The starting design is a 94-residue minibinder against a YCII-related domain-containing protein from Amycolatopsis sp. CA-230715.

Target: MTPTNGETVKYLLLICVGDKVEVPPGTPNIDQWLAKVGDRRLHGSEIRPISDAATVRTRSGEVVVSSGPFAETAEHIAGYDLIECADLDEATEIAAAHPVAHFGSVEIRPLHE

Starting design: SVEELRRILERLRAAYRRIERAVRRDPALASDPEVRRYIRELDDAGRDEVIHLYGNSRNERKFRAAAREFRRLLYRFARYLGGEDPDVYAEIAQ

Computed backbone of the complex, before any changes:
Amino acid sequence: MTPTNGETVKYLLLICVGDKVEVPPGTPNIDQWLAKVGDRRLHGSEIRPISDAATVRTRSGEVVVSSGPFAETAEHIAGYDLIECADLDEATEIAAAHPVAHFGSVEIRPLHE
Amino acid sequence: SVEELRRILERLRAAYRRIERAVRRDPALASDPEVRRYIRELDDAGRDEVIHLYGNSRNERKFRAAAREFRRLLYRFARYLGGEDPDVYAEIAQ
């Protein structure tokens, strides 16, 4: 079914992996995913390791900068894709097909329009 | 090809898995700050390999650079361990 005209949502896909990464046999290649998603993928990038992160807070006019991510987690963001599609069901199908879903996680965050 | 890049990805991981298991079984090694640093760096390089191959687009140049770094770190780690486990060094020499 073709989605209705003008009713789409942007979703931020966060591509997440843990410290230990084992790629299962049969994991699809990224080229297959890119072809499947097509123009629904607006842009995306790899993200550098969390050791390159900085967290900034401004409190009572004071800027505080600390090294590292704002939260300690079992898996870390290693990339993102911004997609546009009809609804969360479609976003879920797109995310499930991503190679990293097979050994890490793809977190789906809908954007406000 | 994707098959060639997958073979590169897996080439030294068997040796690394054996080394990591050996470290986990030996409390002196598991608590050694240098061993912890090597494992952290190898995990980072191995994660980079996978992300460059699967995470956004197939970036062969960056993948090959991460693979070279993984191999370099693995050889240095093996040298640090001093050949105290001949089975581990035999795996690395493959």
């Amino acid at each position: 079914m073709t989605p209705t005209n003008g009713e789409t949502v942007k979703y931020l896909l966060l591509i997440c992996v843990g410290d230990k990464v084992e790629v299962p046999p049969g994991t699809p290649n990224i080229d297959q995913w890119l072809a499947k998603v097509g123009d629904r993928r607006l842009h995306g990038s790899e993200i550098r390791p969390i050791s390159d992160a900085a967290t900034v807070r401004t409190r009572s006019g004071e800027v505080v900068v600390s090294s590292g991510p704002f939260a300690e987690t079992a898996e870390h963001i290693a990339g993102y894709d911004l997609i546009e599609c009809a609804d969360l069901d479609e976003a879920t199908e797109i995310a499930a097909a991503h190679p990293v879903a097979h050994f890490g996680s793809v977190e789906i965050r809908p954007l406000h329009e | 090809s994707v098959e060639e890049l997958r073979r590169i990805l897996e080439r030294l991981r068997a040796a690394y898995r054996r080394i990591e298991r050996a470290v986990r079984r030996d409390p002196a090694l598991a608590s050694d700050p240098e061993v912890r640093r090597y494992i952290r760096e190898l995990d980072d390089a191995g994660r980079d390999e996978v992300i460059h191959l699967y995470g956004n687009s197939r970036n062969e140049r960056k993948f090959r650079a991460a693979a070279r770094e993984f191999r370099r770190l693995l050889y240095r780690f093996a040298r640090y361990l001093g050949g105290e486990d001949p089975d581990v060094y035999a795996e690395i020499a493959q």

All structures and binding outcomes here are predicted, not measured.

Binder helix 1 follows a target loop, with R17 and E20 forming salt bridges to target E22 and K20. On helix 3, R47 pairs with target D19, V50 and Y54 cover target V23 and F103, and I51 and H52 meet target E46 on a strand. The loop after helix 3 reaches target R41 and D31. This design is the first baseline, the best so far against which a trial is judged. All mutations are in the binder.

## Trial 1: E20D, D48E

E20D with D48E makes predicted binding stronger. The shorter D20 on helix 1 gives up the salt bridge to target K20, while the longer E48 on helix 3 settles against target P49. Binder R13 now pairs with target E22, and binder Y16 hydrogen-bonds to target K20. These gains may outweigh the losses, but neither mutation is tested alone. Both are kept.

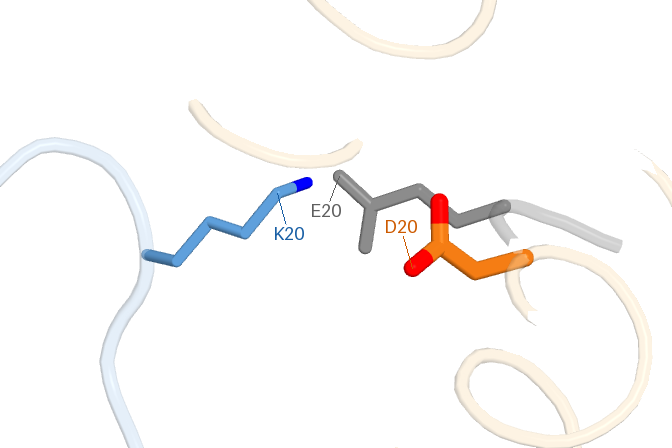
E20D beside target K20, with the old side chain gray, the new one orange and target residues blue. Each close-up shows one of several predicted models, with close polar atoms joined by dashes; the discussion ignores those that don't recur across predictions.

## Trial 2: I51S

As a result of I51S, predicted affinity rises. Isoleucine on helix 3 lies against target V17, E46 and A78, whereas serine hydrogen-bonds to E46. A small hydroxyl plausibly suits that carboxylate better than a hydrocarbon does. S51 joins the baseline.

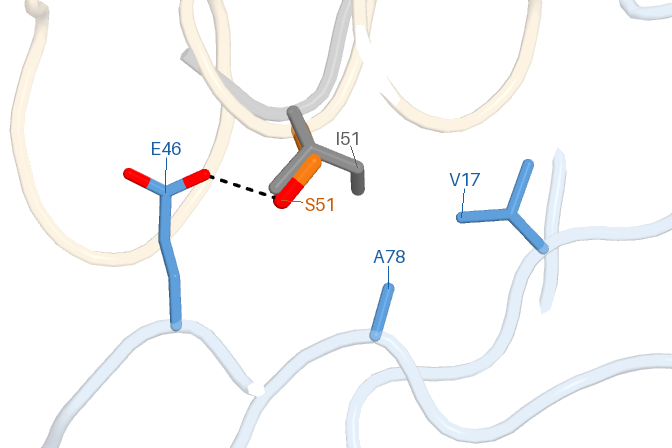
I51S with target V17, E46 and A78.

## Trial 3: V2K, R13N, I39T

Together, V2K, R13N and I39T hurt modelled binding badly. On helix 1, K2 gains a salt bridge to target D31, and N13 retains arginine's hydrogen bond to the target V21 backbone. T39 on helix 3 only grazes target K20, as isoleucine does. Binder Y16 and D43 lose hydrogen bonds to that lysine, which may matter more than the new ion pair. The baseline stands.

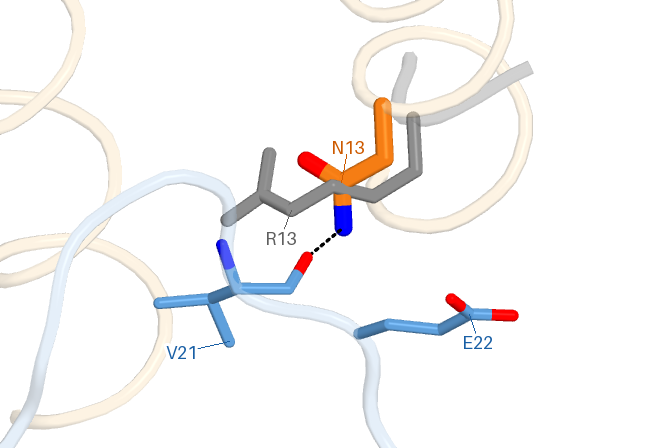
R13N with target V21 and E22.

## Trial 4: V2K

For V2K alone, we'd expect weaker binding than the baseline's. Valine only brushes target N29, and lysine this time forms no salt bridge to target D31. Binder L9 and R17 lose packing on target V23 and E22, suggesting that helix 1 sits less snugly. V2 stays.

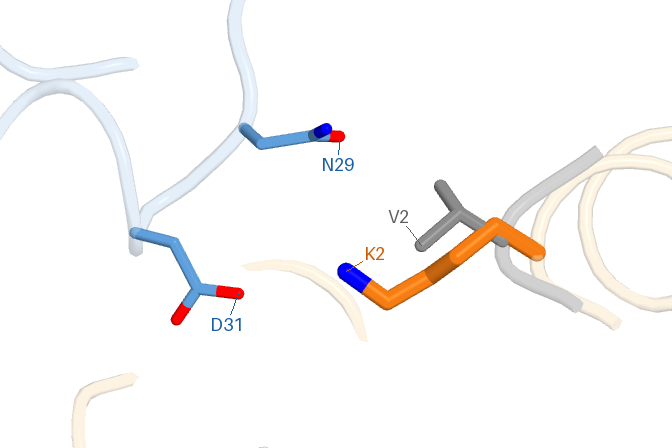
V2K with target N29 and D31.

## Trial 5: G46N, N56S

G46N with N56S is predicted to be looser on the target than the baseline. N46 on helix 3 adds a hydrogen bond to the target V21 backbone, and S56 in the loop adds bonds to the backbone of target S45 and E46. Helix 1 meanwhile loses contacts with target K20, E22 and V23, so the new bonds may come at the expense of overall fit. Neither is kept.

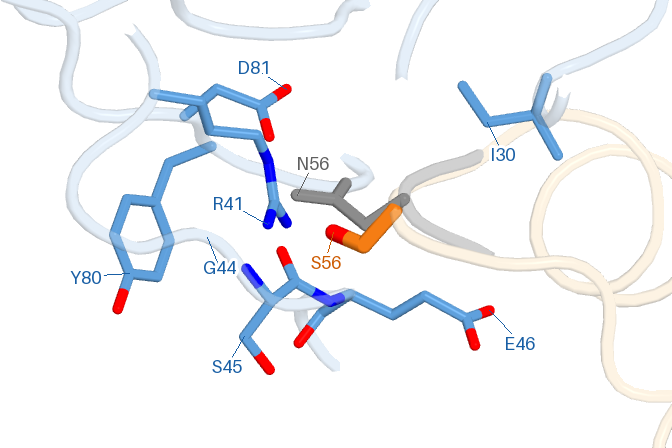
N56S with target residues including R41, S45 and E46.

## Trial 6: R6L, R47I, E48R

R6L, R47I and E48R make predicted binding far weaker, and the complex cannot be placed reliably. In the baseline, R6 hydrogen-bonds to target T27 and N29, R47 to the backbone of target V17 and G18, and E48 rests on target P49. Leucine and isoleucine side chains cannot make such bonds, a likely cost, though the blame cannot be divided. All are dropped.

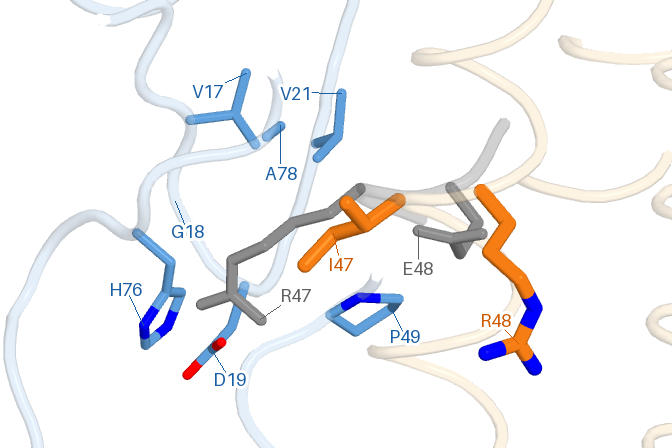
R47I and E48R with target residues including V17, G18, D19 and P49.

## Trial 7: L9T, I39W, S51R

With L9T, I39W and S51R, predicted affinity falls. T9 on helix 1 loses leucine's packing on target V23, and W39 finds no lasting partner. R51 trades the bond to target E46 for bonds to the backbone of target I47 and A78. Either loss could contribute, and the baseline is unchanged.

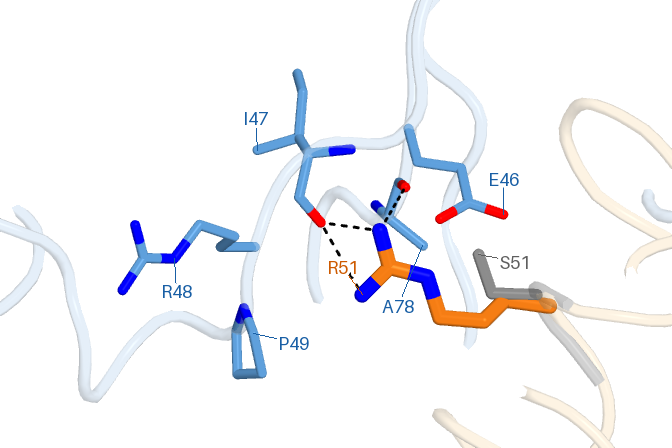
S51R with target E46, I47, R48, P49 and A78.

## Trial 8: A14G, N56S

The pairing of A14G and N56S hurts modelled binding. Position 14 has no stable target contact either way, but glycine can destabilize a helix. S56 again bonds to the target S45 backbone, while binder Y16 and R17 again lose contacts. Serine features in both this setback and trial 5, though never alone. Neither mutation is kept.

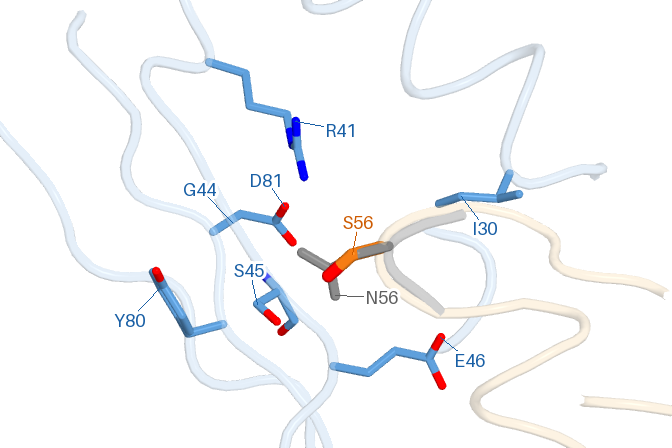
N56S with target residues including G44, S45 and E46.

## Trial 9: E10Q

For E10Q, we'd expect binding on par with the baseline's. Glutamine removes a negative charge on helix 1 near target E22 but makes no lasting contact. Any repulsion relieved seems minor, and E10 remains.

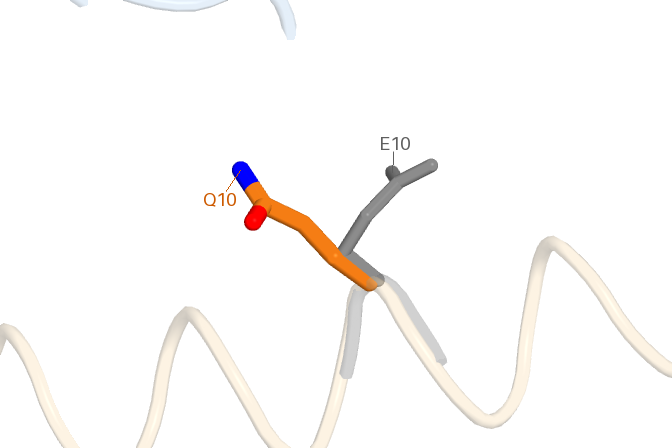
E10Q, with no target residue close enough to draw.

## Trial 10: R17E, E48S

R17E with E48S is predicted to bind far more loosely. Reversing the charge at 17 removes both packing and a salt bridge with target E22, and the short S48 scarcely reaches target P49. Binder Y16 and D43 also lose their bonds to target K20. An acid is a plausible mismatch for this acidic site, but both mutations cost contacts. Both are dropped.

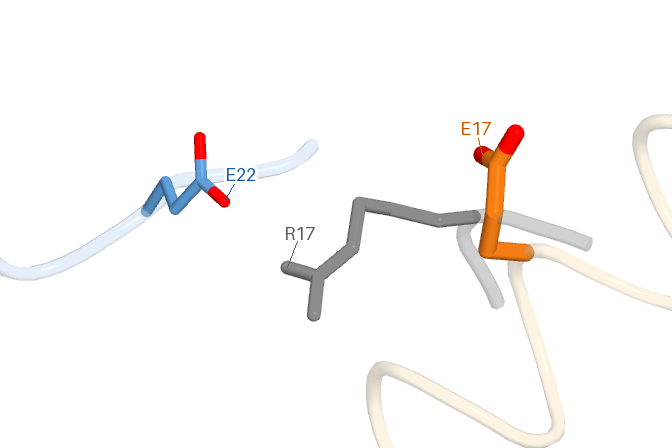
R17E with target E22.

## Trial 11: I39T, R40K, G55V

I39T, R40K and G55V make predicted binding stronger. On helix 3, position 39 still only grazes target K20, and 40 stays out of contact. In the loop, G55 merely skims target I30 and H98, while valine packs against target I15, E46 and A78 and bonds through its backbone to H98. Filling this partly hydrophobic space is the likeliest explanation, although G55V is not isolated. All three enter the baseline.

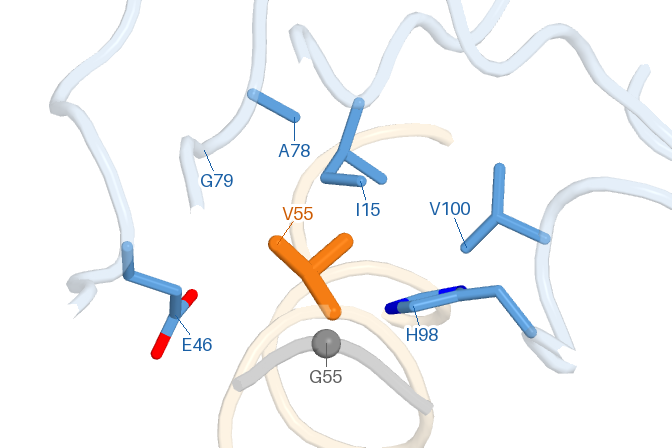
G55V with target residues including I15, E46, A78 and H98.

## Trial 12: R47L

As a result of R47L, predicted affinity drops sharply, leaving no dependable binding pose. Arginine packs along target V17, G18 and H76, hydrogen-bonds to G18 and H76, and forms a salt bridge with target D19. Leucine offers neither the reach nor the charged tip, so this single mutation points to R47 as an anchor. Arginine stays.

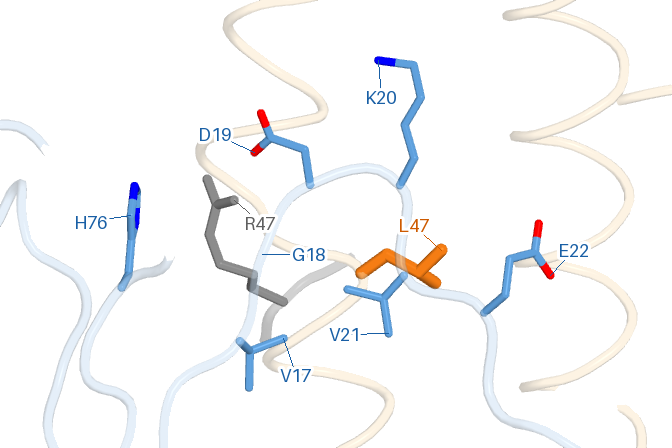
R47L laid onto the earlier design's pose, with target residues including V17, G18, D19 and H76.

## Trial 13: R7A

R7A neither helps nor hurts modelled binding. Neither side chain at this helix 1 position engages the target, consistent with a site outside the interface. The baseline keeps R7.

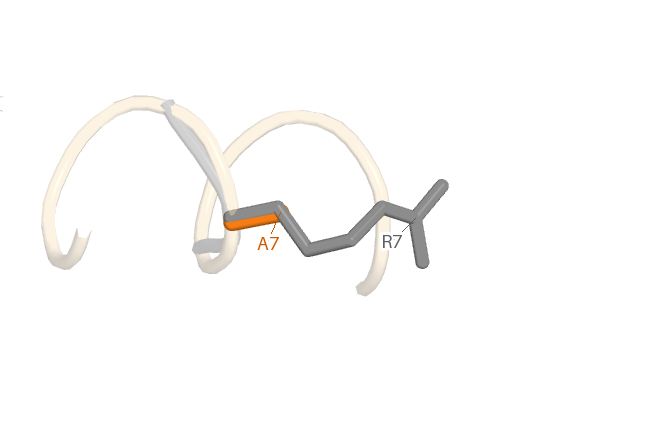
R7A, with no target residue close enough to draw.

## Trial 14: E10Q, V23I

For E10Q with V23I, we'd expect stronger binding than the baseline's. Q10 again removes the charge near target E22, and binder position 23 on helix 1 stays off the target. Binder R6 gains a bond to target N29, and S51 packs against target E46. E10Q alone made no difference on an earlier baseline, hinting at V23I or the combination, but direct contacts do not explain the gain. Both are kept.

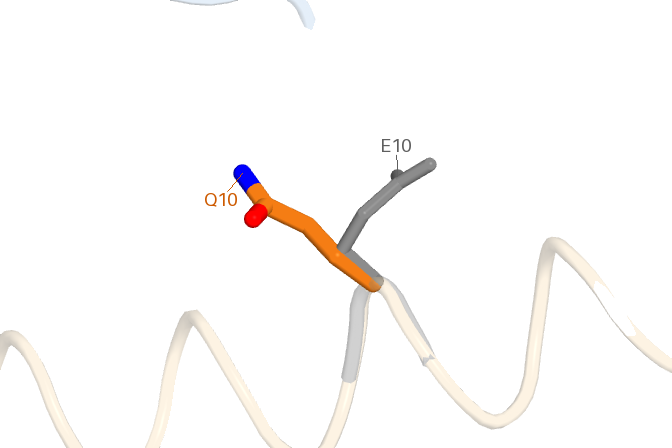
E10Q, with no target residue near enough to be shown.

## Trial 15: R47Y, V50W

R47Y with V50W is expected to bind much more loosely. Tyrosine leaves arginine's site at target G18, D19 and H76 for target I47, R48, P49 and A78. W50 keeps valine's contacts with target V17 and V21 but loses target F103. The new aromatic contacts apparently cannot replace the arginine network, and the bulk at 50 may add to the cost. Neither is kept.

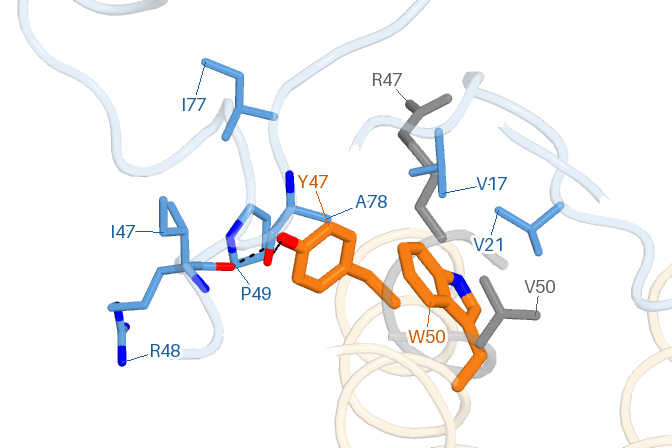
R47Y and V50W with target residues including V17, V21, I47, P49 and A78.

## Trial 16: H52Y

H52Y makes predicted binding weaker. Histidine on helix 3 packs against target E46 and bonds to it through both side chain and backbone. Tyrosine hardly reaches it, and neighboring binder S51 loses its hold too. The larger ring seems to disrupt this polar cluster, so H52 stays.

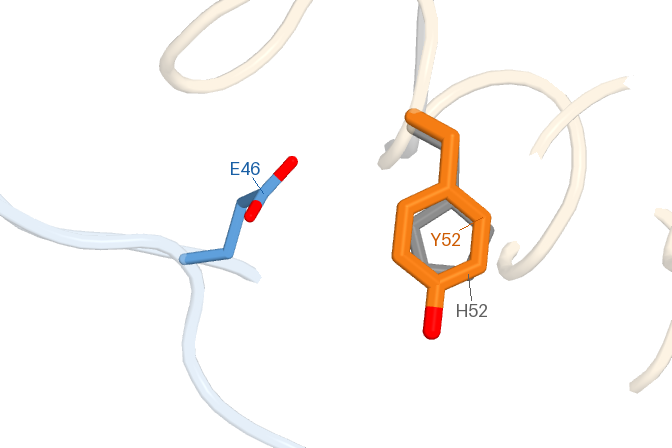
H52Y with target E46.

## Trial 17: R6Q, S57P

With R6Q and S57P, predicted affinity falls steeply. Q6 keeps the bond to the target T27 backbone but loses target N29. P57 gives up serine's faint contact with target I30 and may constrain the binder's loop. Binder D20 and D43 also lose contacts with target K20. The cause cannot be assigned to one mutation, and both are dropped.

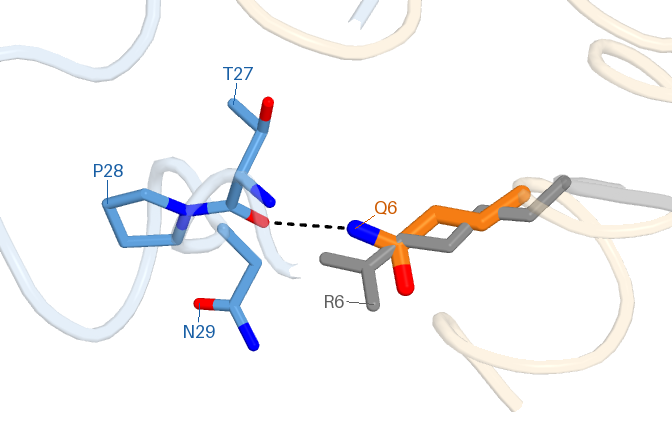
R6Q with target T27, P28 and N29.

## The final design

The best design comes from trial 14 and carries E10Q, E20D, V23I, I39T, R40K, D48E, I51S and G55V. It is predicted to bind far better than the start, with a confidently modelled interface.

Final design: SVEELRRILQRLRAAYRRIDRAIRRDPALASDPEVRRYTKELDDAGREEVSHLYVNSRNERKFRAAAREFRRLLYRFARYLGGEDPDVYAEIAQ

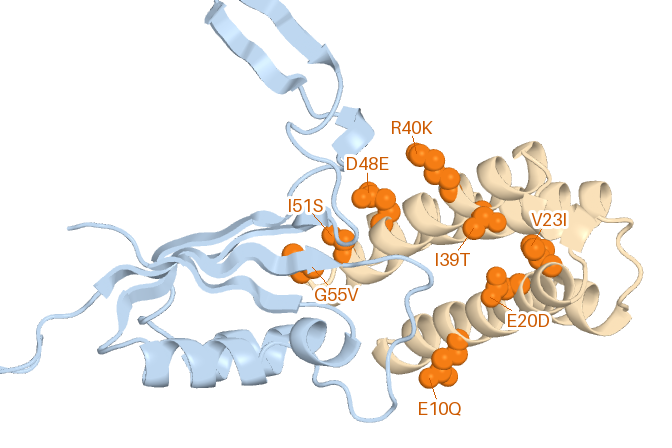
The final complex, with the target pale blue, the binder pale orange and side chains that differ from the start as orange spheres.

## What this target wants

The predictions favor arginine at binder position 47, reaching target G18, D19 and H76. At target E46, they favor the polar pair S51 and H52. The best design surrounds these with hydrophobic contacts: V50 and Y54 on target F103, L9 on target V23, and V55 on target I15 and A78.

Along the target loop, the favored arrangement has hydrogen-bond donors at binder 6 and 13, a positive charge at 17 facing target E22, and Y16, D20 and D43 around target K20. The long E48 side chain rests on target P49.

The predictions argue most directly against replacing R47 with a hydrophobic residue, and against tyrosine at 52 or lysine at 2. An acid at 17, tryptophan at 50, serine at 56 and proline at 57 are suspect, though tested only in combination. New hydrogen bonds repeatedly fail to pay off when helix 1 loses its contacts with the target loop.